# Designing a minibinder for the copper chaperone PCu(A)C

The target is PCu(A)C from Streptomyces bohaiensis: MTVSDGRVYRPILDDRQMTALFFTVTNEATAGDELIAVDAGEVGETMFSDHVHLSEGSGRMEMIDSITFAPEQTLAMTAFTQNIMVHLKRPLELGEELDFTLVFRQAGEVRASAVVVRHGE

The starting binder: MSKKEIEVLQEFVNILAFEKFYKHGRLEELELEFRVIPDGDNPIFEIEAAKDDDEIRAIVAELIDDLYKTYAAYLELAEQ

Predicted starting complex, target first:
Amino acid sequence: MTVSDGRVYRPILDDRQMTALFFTVTNEATAGDELIAVDAGEVGETMFSDHVHLSEGSGRMEMIDSITFAPEQTLAMTAFTQNIMVHLKRPLELGEELDFTLVFRQAGEVRASAVVVRHGE
Amino acid sequence: MSKKEIEVLQEFVNILAFEKFYKHGRLEELELEFRVIPDGDNPIFEIEAAKDDDEIRAIVAELIDDLYKTYAAYLELAEQ
């Protein structure tokens, strides 16, 4: 299991507590796996989002319990794919590097970092 | 409205929906279909929840208000 290219948005408004976190995840195994939790430590609490792009300006979204990976699947997360939401316990600074632990059902714990970027970057 | 601006607004819908449903303790019931309709500088947000009860309708109304506030802030920053 390979995790790279972590990005997390700094909210546009300083009083907002929810933001989006993105990784590129490759399941290198010949069996399926499932991302079941993300530990953000003091940064906040995480949850999973499924955002389906229907057309320009249109979509469907829901809260999901996990993200499933087929054998050899790569997911490069964006706002328009399955991704991770973070309920923040503190504000974020542009360029700050944050550490996360991704928990997979089969692969176990995988450490990864994300950089704080402007919203939409 | 540019294509980029429409995409940014779709991202706002996703993030702010999670925040609003989280705040009201209804996050596990979050399932929405939405459309951002350009109208000059005044987008229209059409948001339909899968679950149709009075509390969910109120949450959606609050979400729409937050979307307009966030879009106004986004436009102000883009002019700098």
């Amino acid at each position: 299991m390979t995790v790279s290219d972590g990005r997390v948005y700094r909210p546009i408004l300083d009083d907002r507590q929810m933001t989006a976190l993105f990784f590129t995840v490759t399941n290198e195994a010949t069996a399926g796996d499932e991302l079941i939790a993300v530990d953000a430590g003091e940064v906040g609490e995480t949850m999973f989002s499924d955002h389906v792009h229907l057309s320009e300006g249109s979509g469907r979204m829901e809260m999901i319990d996990s993200i499933t990976f087929a054998p050899e699947q790569t997911l490069a997360m964006t706002a328009f794919t399955q991704n991770i939401m973070v309920h923040l316990k503190r504000p974020l600074e542009l360029g700050e590097e944050l550490d996360f632990t991704l928990v997979f059902r089969q692969a176990g714990e995988v450490r990864a970092s994300a950089v704080v970027v402007r919203h939409g970057e | 409205m540019s294509k980029k601006e429409i995409e940014v607004l779709q991202e706002f819908v996703n993030i702010l929906a999670f925040e609003k449903f989280y705040k009201h303790g209804r996050l596990e019931e979050l399932e929405l279909e939405f459309r951002v309709i350009p109208d000059g500088d005044n987008p229209i947000f059409e948001i339909e929840a899968a679950k149709d009860d009075d509390e969910i309708r109120a949450i959606v109304a609050e979400l729409i208000d937050d979307l307009y506030k966030t879009y106004a802030a986004y436009l102000e920053l883009a002019e700098q």

All structures and binding effects here are computed predictions, not measurements.

1. I15L+V36L. Binder Ile15, in the first helix, contacts target Tyr9, Met18, Ala20 and Met85, while Val36 forms a backbone hydrogen bond with target Gly57. With these edits, predicted affinity holds, and the starting design remains the running best. Leu15 trades Tyr9 and Met18 for Thr19, and Leu36 keeps the backbone bond. Both sites seem to tolerate a similar hydrophobic side chain.

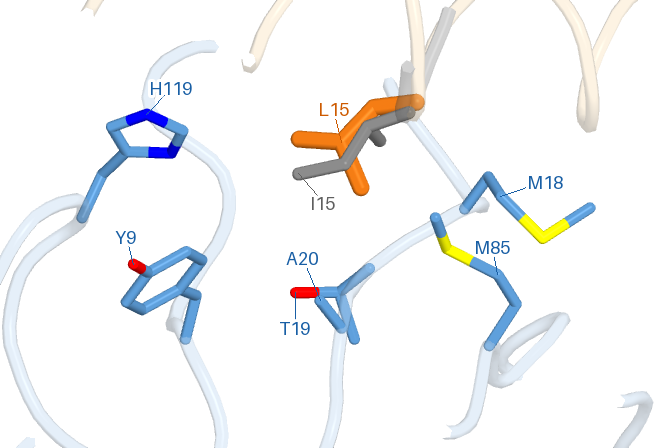
I15L near target Tyr9, Met18, Thr19, Ala20 and Met85, with the old side chain gray, the new one orange and target residues blue. In every panel, a dashed line is a polar contact in that particular model; some don't hold up in repeat predictions, and the text doesn't count them.

2. K3S+K4E. Binder Lys3 rests against target Glu56, and Lys4 grazes target Gly120. This variant's predicted binding parallels the running best. Ser3 hydrogen-bonds to Glu56, while Glu4 has no lasting contact, suggesting that the helix tip contributes little.

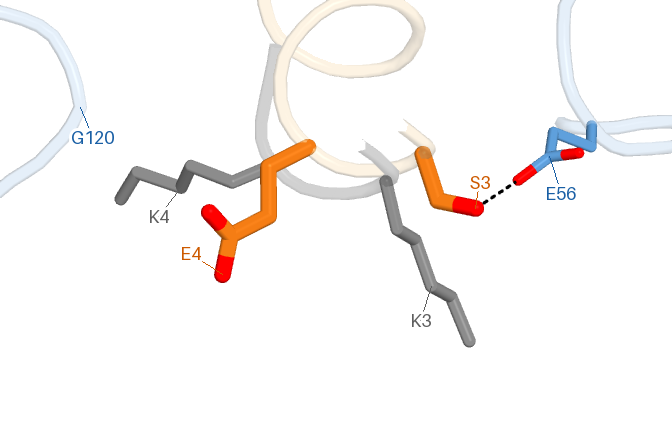
K3S+K4E with target Glu56 and Gly120.

3. E28V+R35V. Binder Glu28 touches target Met63 from a loop, and Arg35, on the first strand, skims target Gly57 and Ser58. The pair leaves predicted affinity as is. Val28 keeps the Met63 contact and Val35 meets Ser58, so neither charge appears necessary.

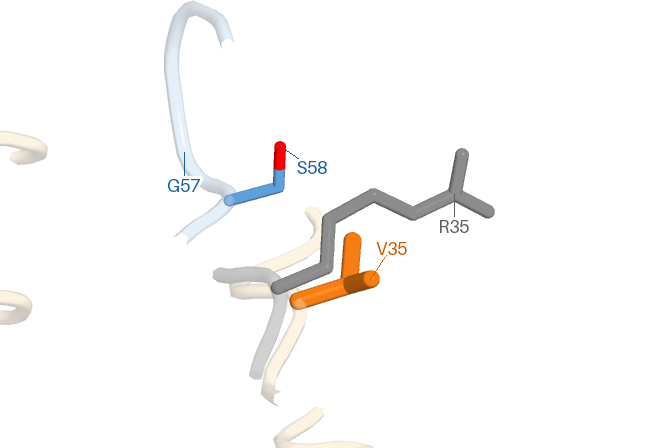
R35V beside target Gly57 and Ser58.

4. E31Q+L77K. Binder Glu31 lies against the like-charged target Glu62, and Leu77 brushes target Ile12. When you make both edits, modelled affinity stays about level. Gln31 keeps its contact without the repulsion, and Lys77 hydrogen-bonds to the Ile12 backbone. The contacts do not explain why these apparently helpful changes bring no gain.

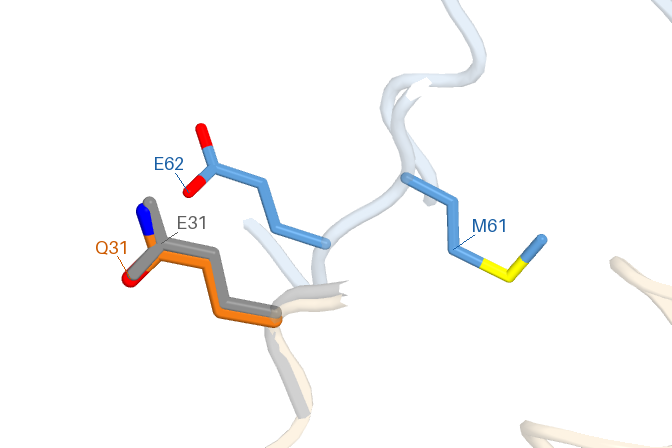
E31Q with target Met61 and Glu62.

5. K69E+T70D. In the binder's second helix, Lys69 has no stable partner, and Thr70 only grazes target Leu13 and Arg16. The variant is predicted to outperform the starting design and becomes the running best. Both new carboxylates form salt bridges with Arg16 and touch Leu13, and Asp70 also reaches target Ile12. Binder Glu19 loses its own bridge to Arg16. Acidic residues around this arginine probably explain the gain, though this variant cannot separate the two edits.

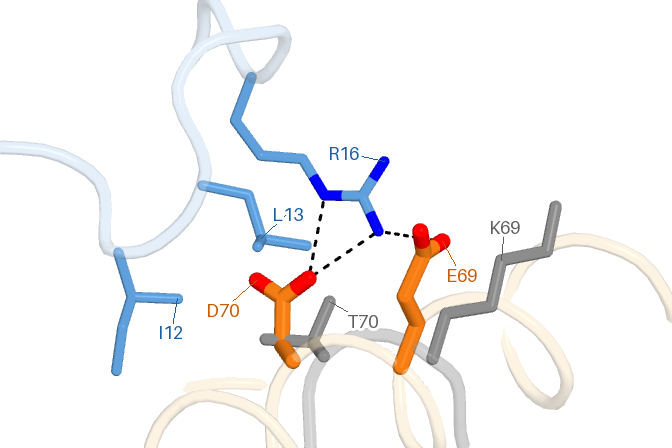
K69E+T70D with target Ile12, Leu13 and Arg16.

6. E11R+L27Y. Binder Glu11 hydrogen-bonds to target Tyr9 and His119 and contacts Ala79 and Phe80, while Leu27 sits against target Met47 and Met63. These edits leave expected affinity about the same. Arg11 loses the hydrogen bonds but lies along Tyr9, Ala79, Phe80 and Gly120, and Tyr27 retains both methionines. Packing may matter more than charge at position 11.

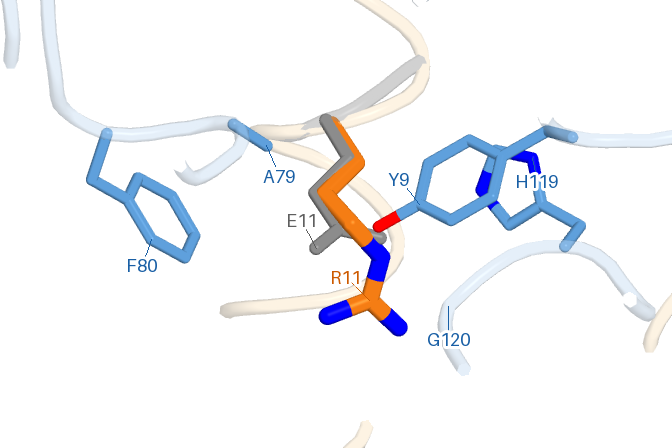
E11R among target Tyr9, Ala79, Phe80, His119 and Gly120.

7. F18K+L30W. Binder Phe18 nestles among target Met18, Met47, Phe48, Ser49, Met61, Met63 and Met85. Leu30 touches target Met61 and forms a backbone hydrogen bond with Met63. When you put these edits in, predicted affinity falls sharply. Lys18 hydrogen-bonds to Ser49 but loses Met47, Phe48 and Met61, and Trp30 gives up the backbone bond. Methionines pack well around aromatic rings and offer a charge little compensation, so lysine is a plausible cause, as is the disturbed backbone pairing.

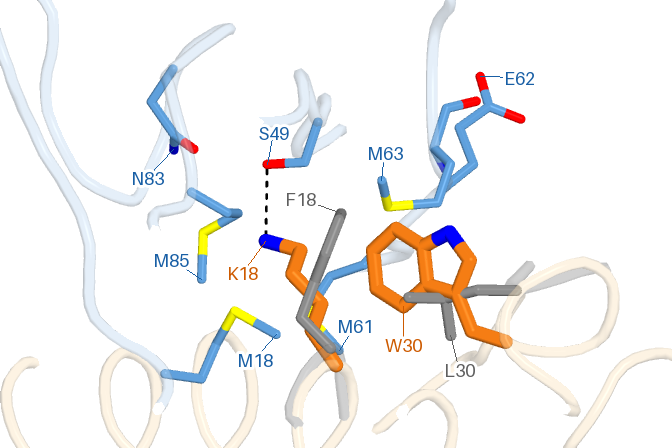
F18K+L30W with target Met18, Ser49, Met61, Glu62, Met63 and Met85.

8. N14Q+L32M. Binder Asn14 hydrogen-bonds to target Ser49 and touches His51, Met61 and Met85. Leu32 engages target Met61 through both packing and a backbone hydrogen bond. Computed binding roughly matches the running best. Gln14 adds a hydrogen bond to target Asn83, and Met32 does what leucine did, so the chemistry seems largely preserved.

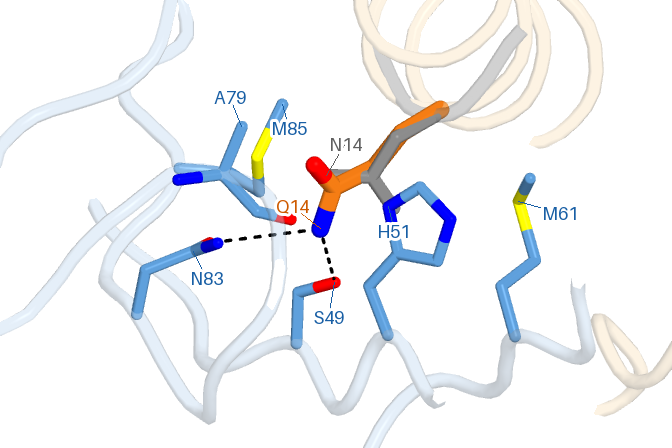
N14Q with target Ser49, His51, Met61, Asn83 and Met85.

9. L32R+E69K. Binder Leu32 pairs with target Met61, while Glu69 touches target Leu13 and bridges to Arg16. Together, the edits greatly weaken predicted affinity. The binder shifts, and neither new residue keeps a steady target contact. The starting design already had Lys69, which casts suspicion on Arg32, a charge replacing a hydrophobic partner for Met61. Neither edit is isolated, however.

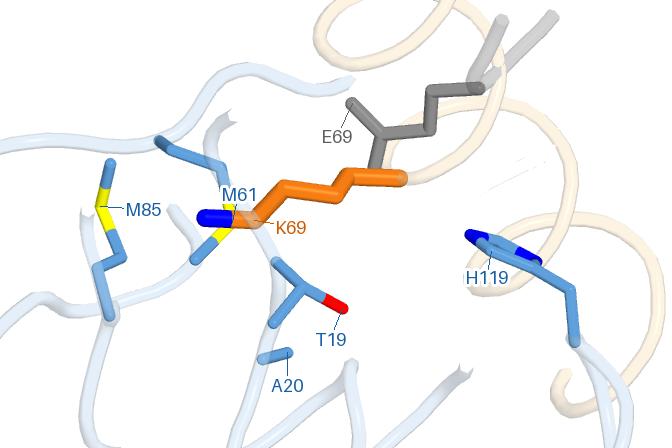
E69K, with the earlier binder laid onto the variant's pose and target Thr19, Ala20, Met61, Met85 and His119 drawn.

10. E11P+D70K. Binder Glu11 hydrogen-bonds to target Tyr9 and His119, while Asp70 bridges to target Arg16 and touches Ile12 and Leu13. With this pair, predicted affinity drops. Pro11 retains only target Ala79 and Phe80, and Lys70 loses Ile12 and puts a positive charge beside Arg16. Repulsion could be responsible, as could lost packing or helix strain from the proline.

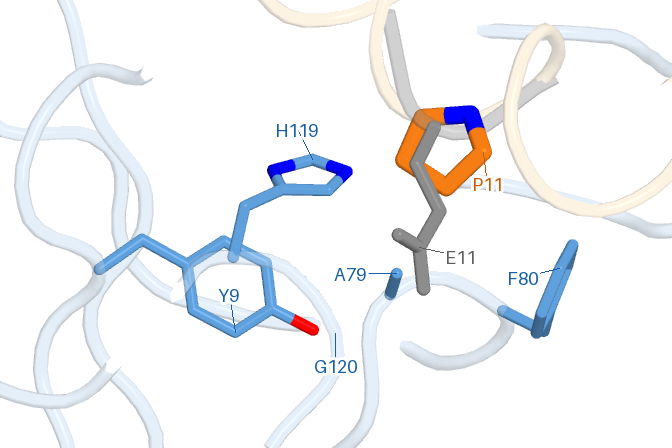
E11P with target Tyr9, Ala79, Phe80 and His119.

11. V13M+E69D. Binder Val13 makes only glancing contact with target Met61, and Glu69 bridges to target Arg16. The variant's modelled binding is on a par with the running best. Met13 reaches Met61, while the shorter Asp69 loses the salt bridge. Either the changes offset each other or neither matters much.

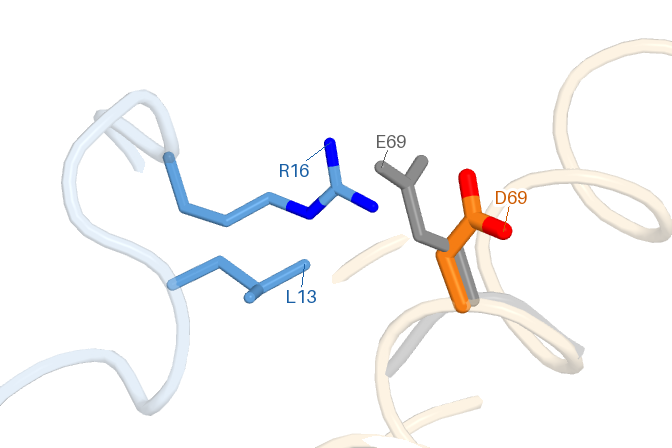
E69D near target Leu13 and Arg16.

12. R35S+L77V. Binder Arg35 skims target Gly57 and Ser58, and in the running best Leu77 rests on target Ile12. The edits leave predicted affinity essentially unchanged. Ser35 hydrogen-bonds to Ser58, while Val77 and binder Tyr74 draw away from Ile12. Both edited positions look peripheral.

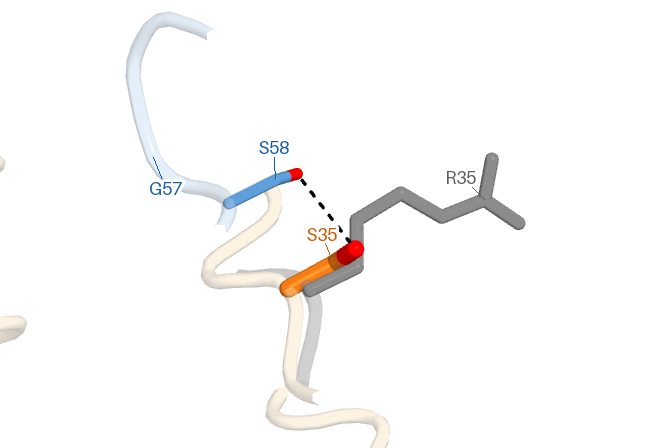
R35S beside target Gly57 and Ser58.

13. V8T+E69A. Binder Val8 grazes target His119, and Glu69 contacts target Leu13 and Arg16. When you introduce both edits, expected affinity holds. Thr8 remains marginal, and Ala69 cannot form a salt bridge. That bridge therefore seems dispensable, pointing to Asp70 as the likelier source of the gain in variant 5.

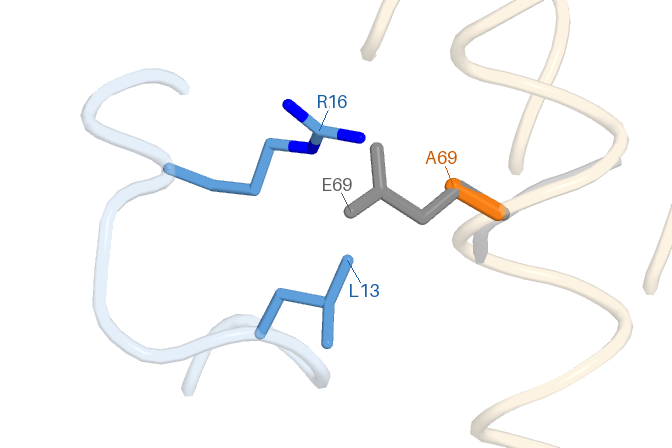
E69A near target Leu13 and Arg16.

14. E7Q+F34R. Binder Glu7 leans on target Phe80. Phe34 lies against target His51, Ser58 and Gly59, forming a backbone hydrogen bond with the last. Predicted binding falls far below the running best. No reliable bound arrangement emerges, so the new contacts are unknown. Replacing a ring with a flexible, charged arginine seems more disruptive than the mild edit at position 7, but this is an inference.

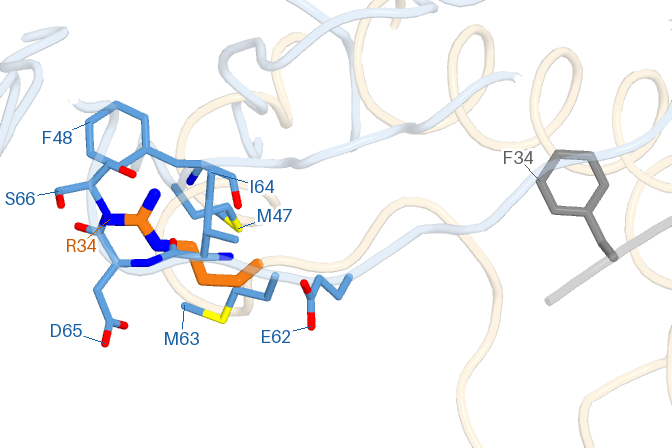
F34R, with the variant laid onto the earlier design's pose and target Met47, Phe48, Glu62 and Met63 among the residues drawn.

15. N14P+F34Y. Binder Asn14 hydrogen-bonds to target Ser49 and touches His51, Met61 and Met85, while Phe34 covers target His51, Ser58 and Gly59. The pair improves predicted affinity, making this the running best. Tyr34 keeps the ring's contacts and backbone bond and adds a hydrogen bond to His51. Pro14 retains His51 and Met61 but loses Ser49 and Met85. The new hydroxyl may explain the gain, or the compact proline may fit better despite usually straining helices.

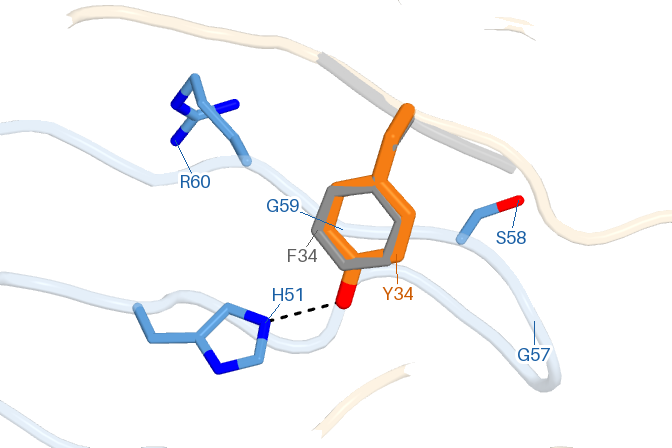
F34Y with target His51, Ser58 and Gly59.

16. Y22H+D70E. Binder Tyr22 contacts target Met18, Met47 and His87 and hydrogen-bonds to Glu45, while Asp70 meets target Ile12, Leu13 and Arg16. With these edits, computed affinity stays about the same. His22 keeps only Met18 and His87, and Glu70 keeps only the Arg16 salt bridge. Negative charge may thus matter more than exact shape at position 70.

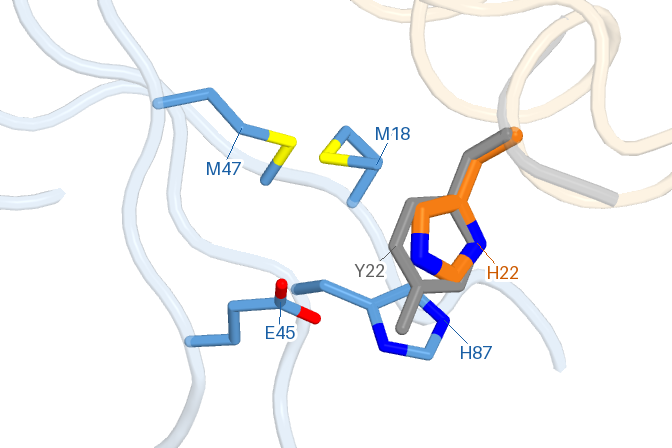
Y22H with target Met18, Glu45, Met47 and His87.

17. I6R+L32D. Binder Ile6 touches target Glu56, and Leu32 pairs with target Met61. The variant is predicted to underperform the running best by a wide margin. Its placement on the target is too uncertain to assign contacts. Arg6 may contribute, but both charged replacements at position 32 accompany large losses while methionine is tolerated, suggesting a need for a hydrophobic side chain.

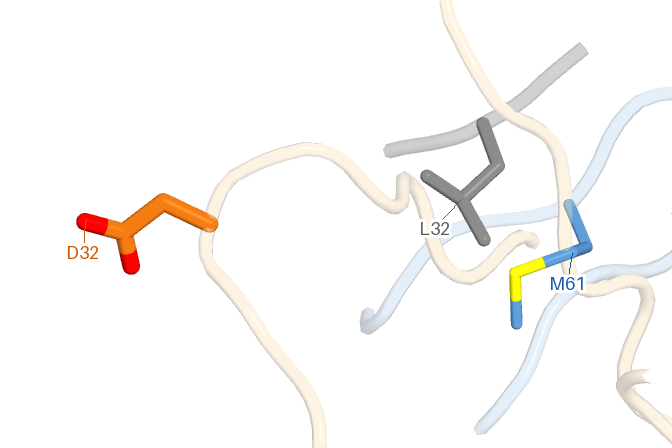
L32D, with the variant laid onto the earlier design's pose and target Met61 drawn.

The overall best is variant 15, carrying N14P+F34Y+K69E+T70D. It is predicted to bind far better than the starting design, with a confidently modelled interface.

Its sequence: MSKKEIEVLQEFVPILAFEKFYKHGRLEELELEYRVIPDGDNPIFEIEAAKDDDEIRAIVAELIDDLYEDYAAYLELAEQ

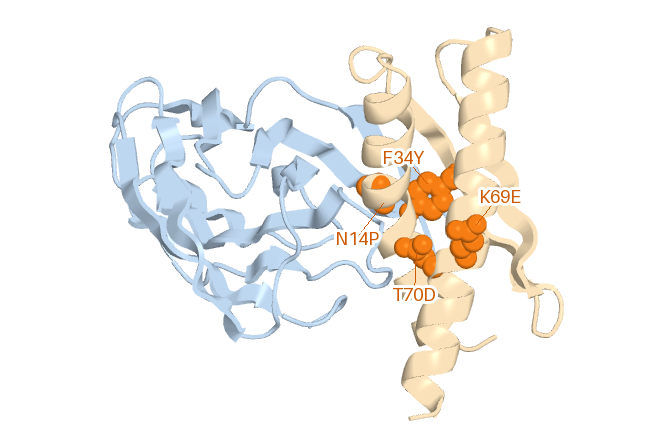
The final complex, with the target pale blue, the binder pale orange and side chains that differ from the start shown as orange spheres.

For this target, the predictions favor hydrophobic cover for its methionine-rich face, supplied by binder Ile15, Phe18 and a leucine or methionine at position 32. They also favor a binder strand whose backbone, at positions 30, 32, 34 and 36, pairs with target Met63, Met61, Gly59 and Gly57. Position 34 suits an aromatic ring against target His51, and the best design combines tyrosine there with proline at 14. Near target Arg16, aspartate or glutamate at binder position 70 is favored, while an acid at 69 appears optional.

Binder positions 3, 4, 28, 31, 35 and 77 look permissive, and added hydrogen bonds at such edges bring no predicted gain. The features to avoid are charges at 18, 32 or 34, tryptophan at 30, and lysine at 70 or proline at 11, bearing in mind that each was tried only alongside another edit.